# Mutating a minibinder against a Halobacteriales acyl-CoA thioesterase

An arginine on a helix of the target, an acyl-CoA thioesterase from Halobacteriales, offers a binder two kinds of surface: a charged tip for pairing and a long stem for packing. Our binder, a 76-residue miniprotein, starts out touching both. All structures and binding outcomes here are computed, not measured.

Target: MTATAPESRASVRLEESYTETSEVVMPTAGRGAPRYGRAGDAREAATNNLGRALGRWVLHRMDICGAIAARRFSRGQVVTAAIEGVDVHAPIDLGDIAVVTGYVYDIGHTSMDVRVDVRAERPGDGETRETASSDLTFVAIDADGESRPVPRLRCRSQREHDLMARGIDA

Starting binder: MKFSVKLSKEQRKLIFKLVNASSFEEFEEISDELVKIIDSEDLFEYVLAKIWDYSEEFEDYVEERYEEYIKEEKKQ

Folding the sequences together gives this model.
């Protein structure tokens, strides 16, 4: 038997897409806002629809984590097609560790629904709390930027079933 | 308050080109086209979030161009 058929009949387990990233929320996270200063307009402007530290910085991190999960699932390039219902549950502060998790819980023909959760760990006591969650939709693309089919989604373990239910319930 | 965006195929393609631009001049050209099809404040925030790790110069250009385009549309 040579290599397995690589195309349309492949399935990928939910857990194969599971992605966790973490980063300390620093005063200069990414680039910060040097033209606005620490307590100035940039930080308050970033508190629009997303709240304090969840502004553009956290949205960017959620998009990255979700994209990695989708790339792992589809084994190729992806683009974001939608972000739905970023729910802010709690603030995240400078010095916290932002932990972002993402996984594919549903698929279309060329699309993937990804559940992304952010939790924060306090540096002093290790206490964690859920701070944000969202559903993102990614589309798999080929080298020409055209949509391409994605593998079938497979859940085998109880953990995978629980994670899928969480994504759907969201 | 919930953040939400749904990107059209045209919006997705321009954002993909934007993040793959090989020079500031190319970034400027793509930005000029992209701001014309930004149809919500949430999409504008998403574009700025997408380029978060870029230098301030890139962010400033997009903000200035978007504000300029919005002002021109209100005059018409």
């Amino acid at each position: 038997m040579t290599a397995t058929a690589p195309e349309s009949r492949a399935s990928v387990r939910l857990e194969e897409s599971y992605t966790e990233t973490s980063e300390v929320v620093m005063p200069t996270a990414g680039r910060g806002a040097p033209r606005y200063g620490r307590a100035g307009d940039a930080r308050e402007a970033a508190t629009n629809n997303l709240g304090r530290a969840l502004g553009r910085w956290v949205l960017h991190r959620m998009d990255i984590c979700g994209a990695i999960a989708a790339r792992r699932f589809s084994r190729g390039q992806v683009v974001t097609a939608a972000i739905e219902g970023v729910d802010v549950h709690a603030p995240i502060d400078l010095g916290d560790i932002a932990v972002v998790t993402g996984y594919v819980y549903d698929i279309g023909h060329t699309s993937m629904d990804v559940r992304v959760d952010v939790r924060a760990e306090r540096p002093g006591d290790g206490e964690t709390r859920e701070t944000a969650s969202s559903d993102l939709t990614f589309v798999a693309i080929d080298a020409d930027g055209e949509s391409r089919p994605v593998p079938r989604l497979r859940c085998r373990s109880q953990r995978e079933h629980d994670l899928m239910a969480r994504g759907i319930d969201a | 308050m919930k953040f939400s965006v749904k990107l059209s195929k045209e919006q997705r393609k321009l954002i993909f080109k934007l993040v793959n631009a090989s020079s500031f001049e190319e970034f400027e050209e793509i930005s000029d086209e992209l701001v014309k099809i930004i149809d919500s404040e949430d999409l504008f925030e998403y574009v700025l979030a997408k380029i978060w790790d870029y230098s301030e110069e890139f962010e400033d250009y997009v903000e200035e161009r978007y504000e300029e385009y919005i002002k021109e549309e209100k005059k018409q």

That arginine is target R56. The binder's third helix and the following loop lie against it and neighbouring H60, while the binder's N-terminal strand pairs with the target strand spanning V79 to D87. Every mutation is in the binder, and each variant is built from and compared with the running best, initially the starting design.

## R12→I

Following R12→I, the target is predicted to be bound far more weakly. R12, in the binder's first helix, packs against target A81, whereas the mutant cannot be placed reliably on the target. A short, branched isoleucine may lack the reach of arginine. The starting design stays.

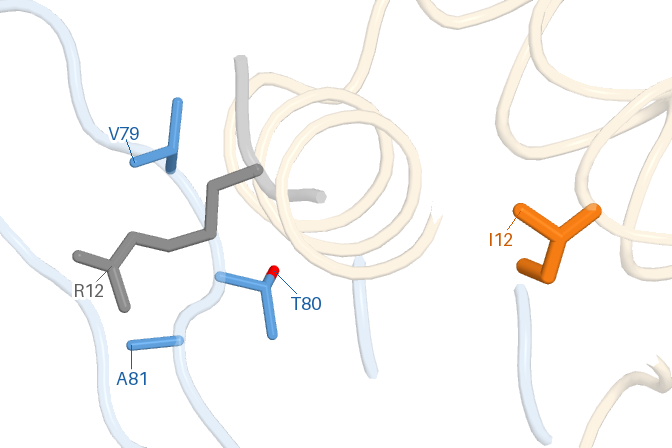
R12→I laid onto the earlier pose near target V79, T80 and A81, with the old side chain gray, the new one orange and target residues blue. The close-ups each come from a single predicted structure, whose polar contacts are dashed; the text counts only contacts that most of the models share.

## L7→I

Swapped into the running best, L7→I boosts predicted binding. This strand residue keeps its packing and backbone hydrogen bond with target A81 and now also packs against T80. Nearby, binder K9 gains a salt bridge to target E146, while binder R12 and F16 reach target V79 and Q77, respectively. Isoleucine favors strand geometry and may seat this segment more snugly. The mutation is carried forward.

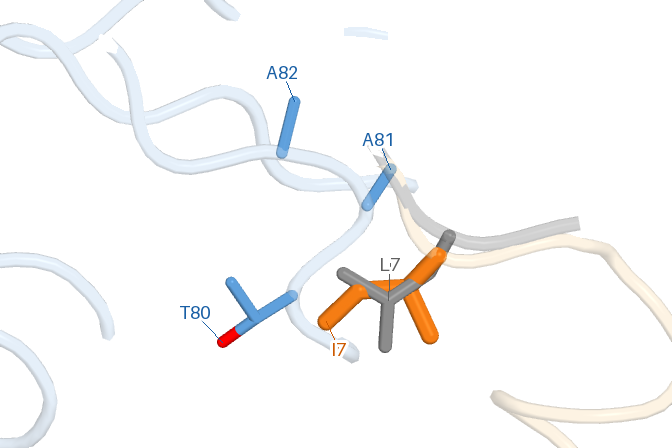
L7→I beside target T80, A81 and A82.

## S55→P + E56→D

The S55→P + E56→D variant is expected to bind better. At the start of the binder's fourth helix, E56 only grazes target R31, G32 and A33, but the shorter aspartate forms salt bridges with R31 and R35. Binder E59 also picks up R35, although binder D53 loses its bridge to target R61.

Position 55 makes no lasting contact either way, though proline may stiffen its loop. The contributions cannot be separated, and both mutations are kept.

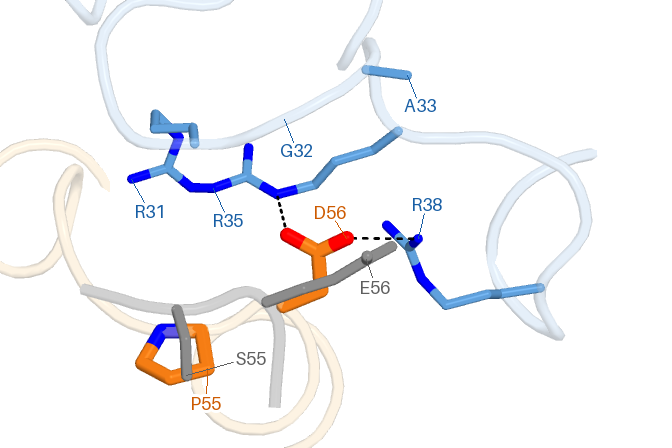
S55→P + E56→D near target R31, G32, A33, R35 and R38.

## F58→Q + E59→Y

The F58→Q + E59→Y mutant should bind about as avidly as the running best. In the fourth helix, position 58 stays clear of the target. Binder E59 gives up salt bridges to target R35 and R56, while the tyrosine packs against R31 and hydrogen-bonds to R56. Binder A49 gains packing on R56, and D53 recovers its bridge to target R61. Gains and losses appear to cancel, and neither mutation is adopted.

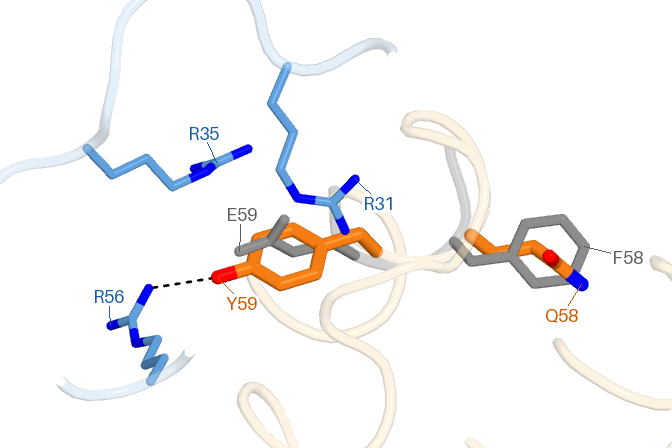
F58→Q + E59→Y near target R31, R35 and R56, with the old binder laid onto the new pose.

## F16→L

Predicted binding strength for F16→L is far lower than for the running best. F16, in the first helix, rests on the hydrophobic target residues V79 and I141. Leucine may cover this patch less well in the present design, but no dependable complex emerges to confirm that. F16 stays.

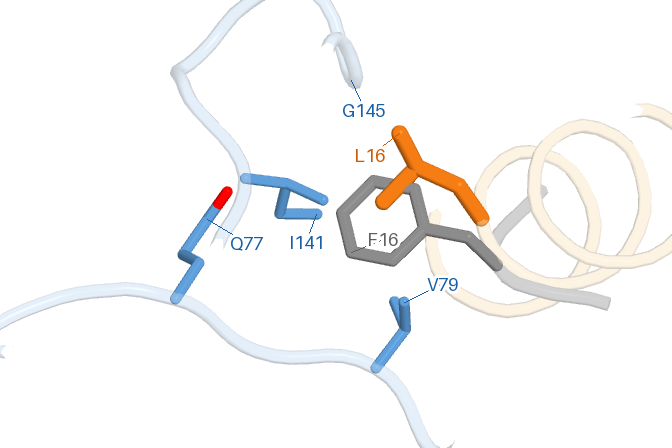
F16→L near target Q77, V79, I141 and G145.

## I7→V + L48→F

Following I7→V + L48→F, modelled binding falls sharply, and the binder's placement becomes uncertain. Valine shortens the strand side chain lying on target T80 and A81, while phenylalanine enlarges a third-helix side chain lying on target R56. Either lost packing or crowding could be responsible. The pair is dropped.

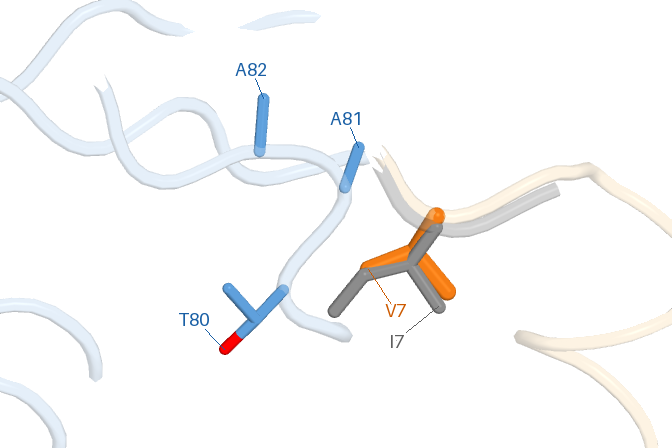
I7→V beside target T80, A81 and A82.

## E59→Y + E63→L

Introduced together, E59→Y + E63→L leave predicted binding about unchanged. Binder Y59 again trades salt bridges for a hydrogen bond to target R56, and the A49 and D53 contacts again appear. One turn along the helix, E63 only brushes R56 and its replacement makes no steady contact, so there is apparently little to lose. The running best stands.

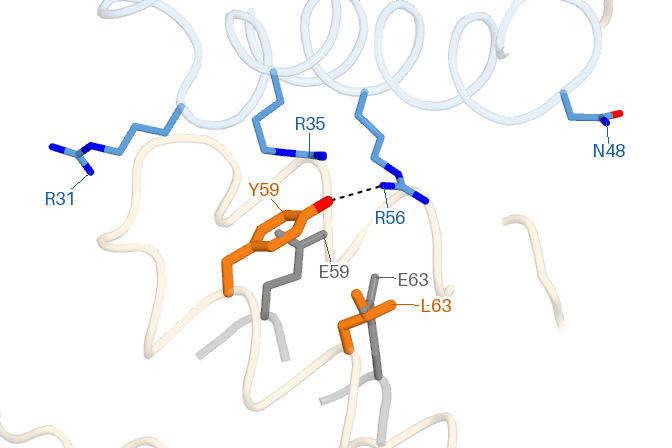
E59→Y + E63→L near target R31, R35, N48 and R56.

## S4→N + R12→L + W52→Y + D53→Y

The S4→N + R12→L + W52→Y + D53→Y variant is expected to bind much worse. Binder S4 hydrogen-bonds to target E84, and R12 lies along target V79, T80 and A81. In the binder loop, W52 packs against target R56, W57 and H60, and D53 hydrogen-bonds to H60.

With all of these replaced, no convincing arrangement is found. Shortening R12 echoes R12→I, but the loop mutations could matter as much. None is kept.

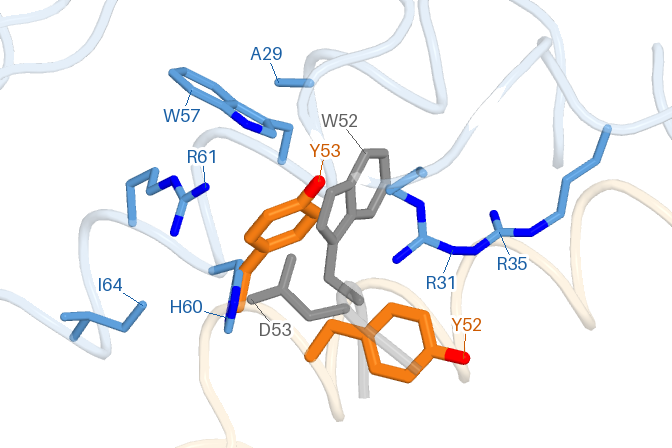
W52→Y + D53→Y laid onto the earlier pose near target R31, R35, W57, H60 and R61.

## F16→L + E59→Y + E63→L + Y69→W

The F16→L + E59→Y + E63→L + Y69→W mutant should bind more avidly than the running best. Binder L16 retains target V79 but loses I141. Binder Y59 packs against target R35 and hydrogen-bonds to R56, which L63 only skims. Position 69, in the fourth helix, has no steady contact before or after. Binder W52 gains target R35, the A49 and D53 contacts return, and R12 loses target T80.

Alone, F16→L was very costly, and E59→Y + E63→L was neutral. The contacts do not explain the reversal, but a mutation's effect evidently depends on its background. All four are carried forward.

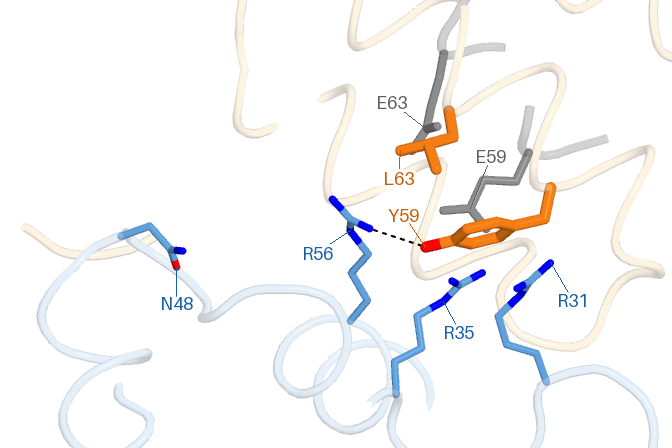
E59→Y + E63→L, as part of this variant, near target R31, R35, N48 and R56.

## K6→A + Y46→L + A49→K + D60→N

Binding strength for K6→A + Y46→L + A49→K + D60→N is computed to be far lower. Binder K6 and D60 are peripheral, but the other positions belong to the contact face of the third helix. Y46 hydrogen-bonds to target D63 and T80, and A49 nestles among target R56, L59 and H60.

The variant has no trustworthy binding mode. Leucine lacks the hydroxyl, and lysine plausibly brings excess bulk and positive charge next to R56. The set is discarded.

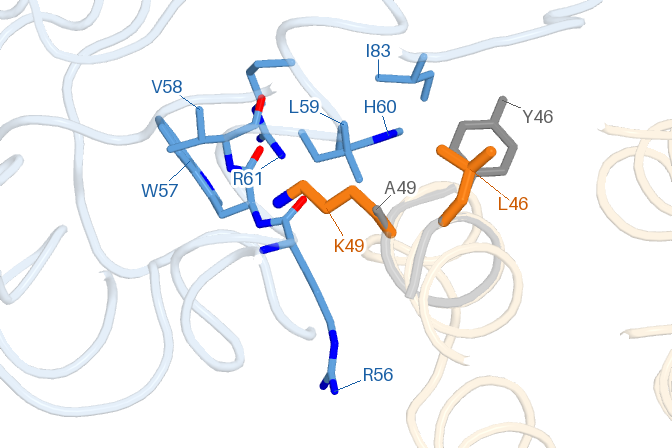
Y46→L + A49→K laid onto the earlier pose near target R56, L59, H60 and I83.

## K9→R + L16→P

Following K9→R + L16→P, the target is predicted to be bound less well. Binder R9 preserves the salt bridge to target E146, but P16 nearly loses touch with target V79. Proline also lacks the backbone NH that a helix uses, making it the likelier cause. Neither is retained.

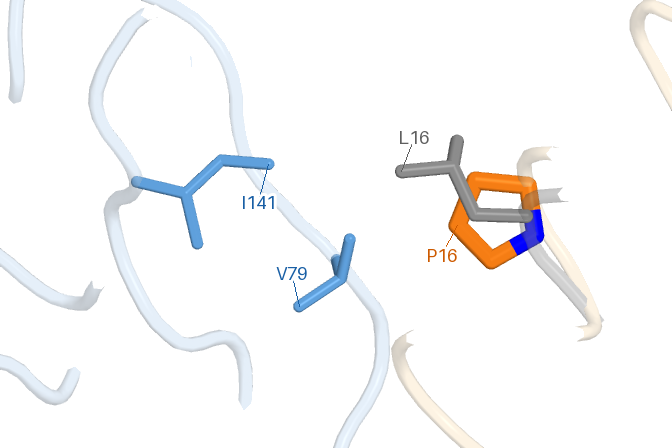
L16→P near target V79 and I141.

## F3→T + A49→N

Swapped into the running best, F3→T + A49→N severely impairs predicted binding and leaves the complex poorly defined. Binder F3 reaches from its strand to target N49, L50, L59, I83 and V86, a largely hydrophobic surface that threonine is probably too small and polar to cover. Asparagine may also crowd the space beside target H60. Both are rejected.

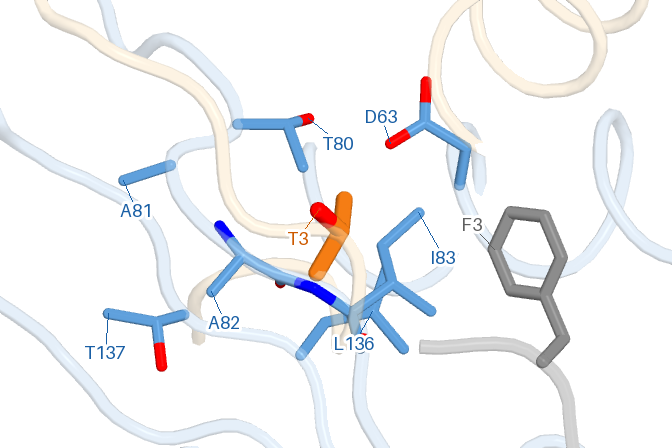
F3→T laid onto the earlier pose, with target D63, T80, A81, A82 and I83 among the residues drawn.

## F3→I + L48→I + P55→L + D56→L

The F3→I + L48→I + P55→L + D56→L variant is expected to bind far worse. Binder I3 keeps the backbone hydrogen bonds to target G85 and V86 but loses the packing of the ring. Binder I48 still meets target R56. Binder P55 and D56 only graze target R31 in the running best; L55 moves away and L56 packs against it.

Binder M1 and W52 find some new contacts, but W52 loses target R35 and W57, and A49 loses its packing on H60. Strand pairing alone seems insufficient, though no mutation is isolated. The running best is unchanged.

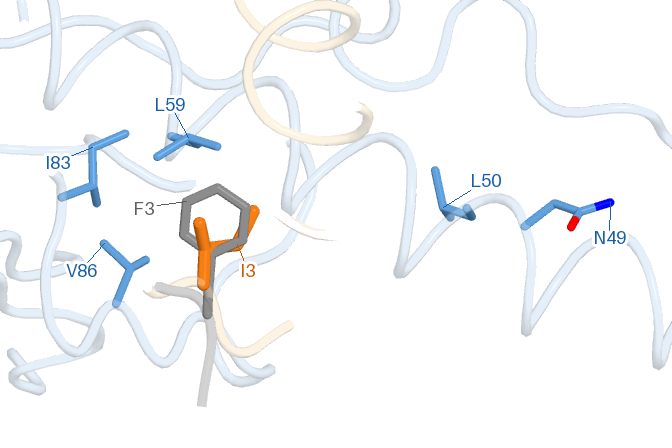
F3→I among target N49, L50, L59, I83 and V86.

## D42→S + D53→E

The D42→S + D53→E mutant should bind much as the running best does. In the third helix, serine gives up the hydrogen bond to target N49. Binder E53 keeps the salt bridge to target R61 and packs against H60 instead of hydrogen-bonding to it, but approaches the like charge of target E23. These exchanges seem to balance, and the pair is not adopted.

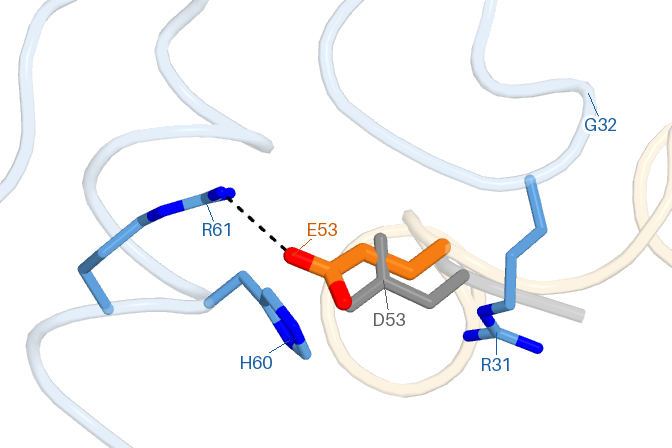
D53→E near target R31, G32, H60 and R61.

## I7→T

Modelled binding strength for I7→T is far lower than for the running best. Threonine preserves the strand pairing with target A81 and adds hydrogen bonds to the backbone of T80 and A81, but the packing of isoleucine disappears. Both residues are beta-branched, so the comparison suggests that nonpolar bulk matters more here than extra hydrogen bonds. I7 stays.

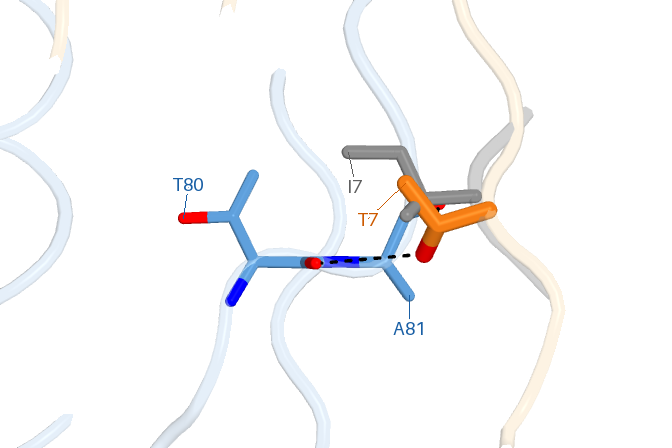
I7→T beside target T80 and A81.

## Y46→I + P55→L

Following Y46→I + P55→L, predicted binding drops steeply. Binder I46 still touches target I83 but loses the packing and hydrogen bonds with D63 and T80, and L55 loses a glancing contact with target R31. Binder K50 gains a hydrogen bond to T80, while V5, W52 and D53 each shed contact. Losing tyrosine is the more direct explanation, although the loop may also miss its proline. Neither mutation is kept.

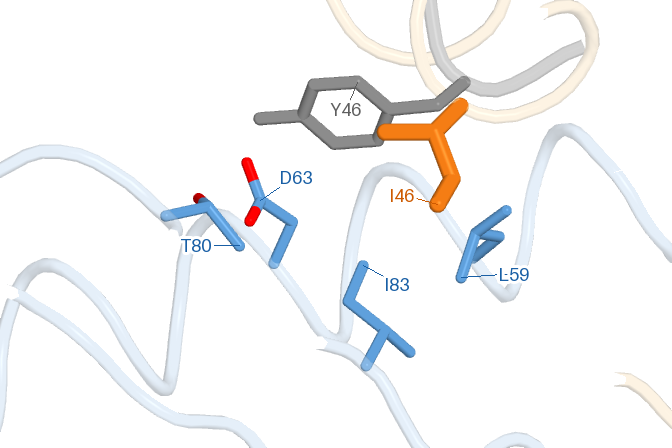
Y46→I near target L59, D63, T80 and I83.

## D42→E + K50→E

Placed in the running best, D42→E + K50→E greatly weakens computed binding. Binder K50, in the third helix, forms a salt bridge with target D63, and glutamate replaces that attraction with like charges at close range. Binder E42 loses the hydrogen bond to target N49, but D42→S + D53→E lost it without net cost. The charge reversal is therefore the probable cause, and the pair is dropped.

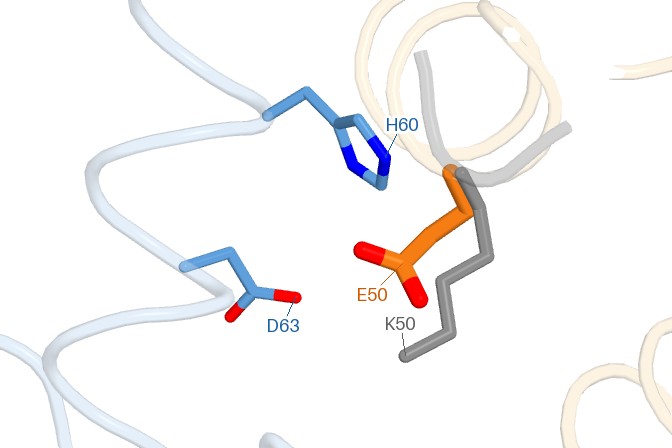
K50→E near target H60 and D63.

## The resulting design

The overall best carries L7→I + F16→L + S55→P + E56→D + E59→Y + E63→L + Y69→W. It is predicted to bind far better than the starting design, with a confidently modelled interface.

Final binder: MKFSVKISKEQRKLILKLVNASSFEEFEEISDELVKIIDSEDLFEYVLAKIWDYPDEFYDYVLERYEEWIKEEKKQ

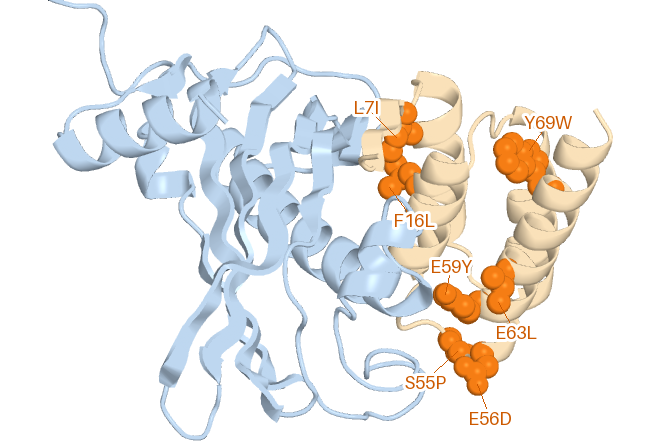
The whole final complex, target pale blue and binder pale orange, with side chains that differ from the start as orange spheres.

## What this target wants from a binder

Along the target strand, the predictions favor backbone pairing supported by nonpolar side chains: phenylalanine at binder position 3 against target L59, I83 and V86, and isoleucine at 7 against T80 and A81. Near target V79, they favor the long arginine at binder position 12 and a hydrophobic residue at 16, where leucine serves only in combination with other mutations.

Against the target helix, the favored binder residues are Y46 and positively charged K50 facing target D63, small A49 beside target H60, and broad W52 across target R56, W57 and H60. Evidence for these comes from combined mutations. Binder position 53 accommodates either acid near target R61, and 59 accommodates glutamate or tyrosine near target R35 and R56.

The predictions argue against smaller or polar residues at binder positions 3 and 7, shortening R12, proline at 16, bulk at 49, removing the tyrosine at 46, and negative charge facing target D63.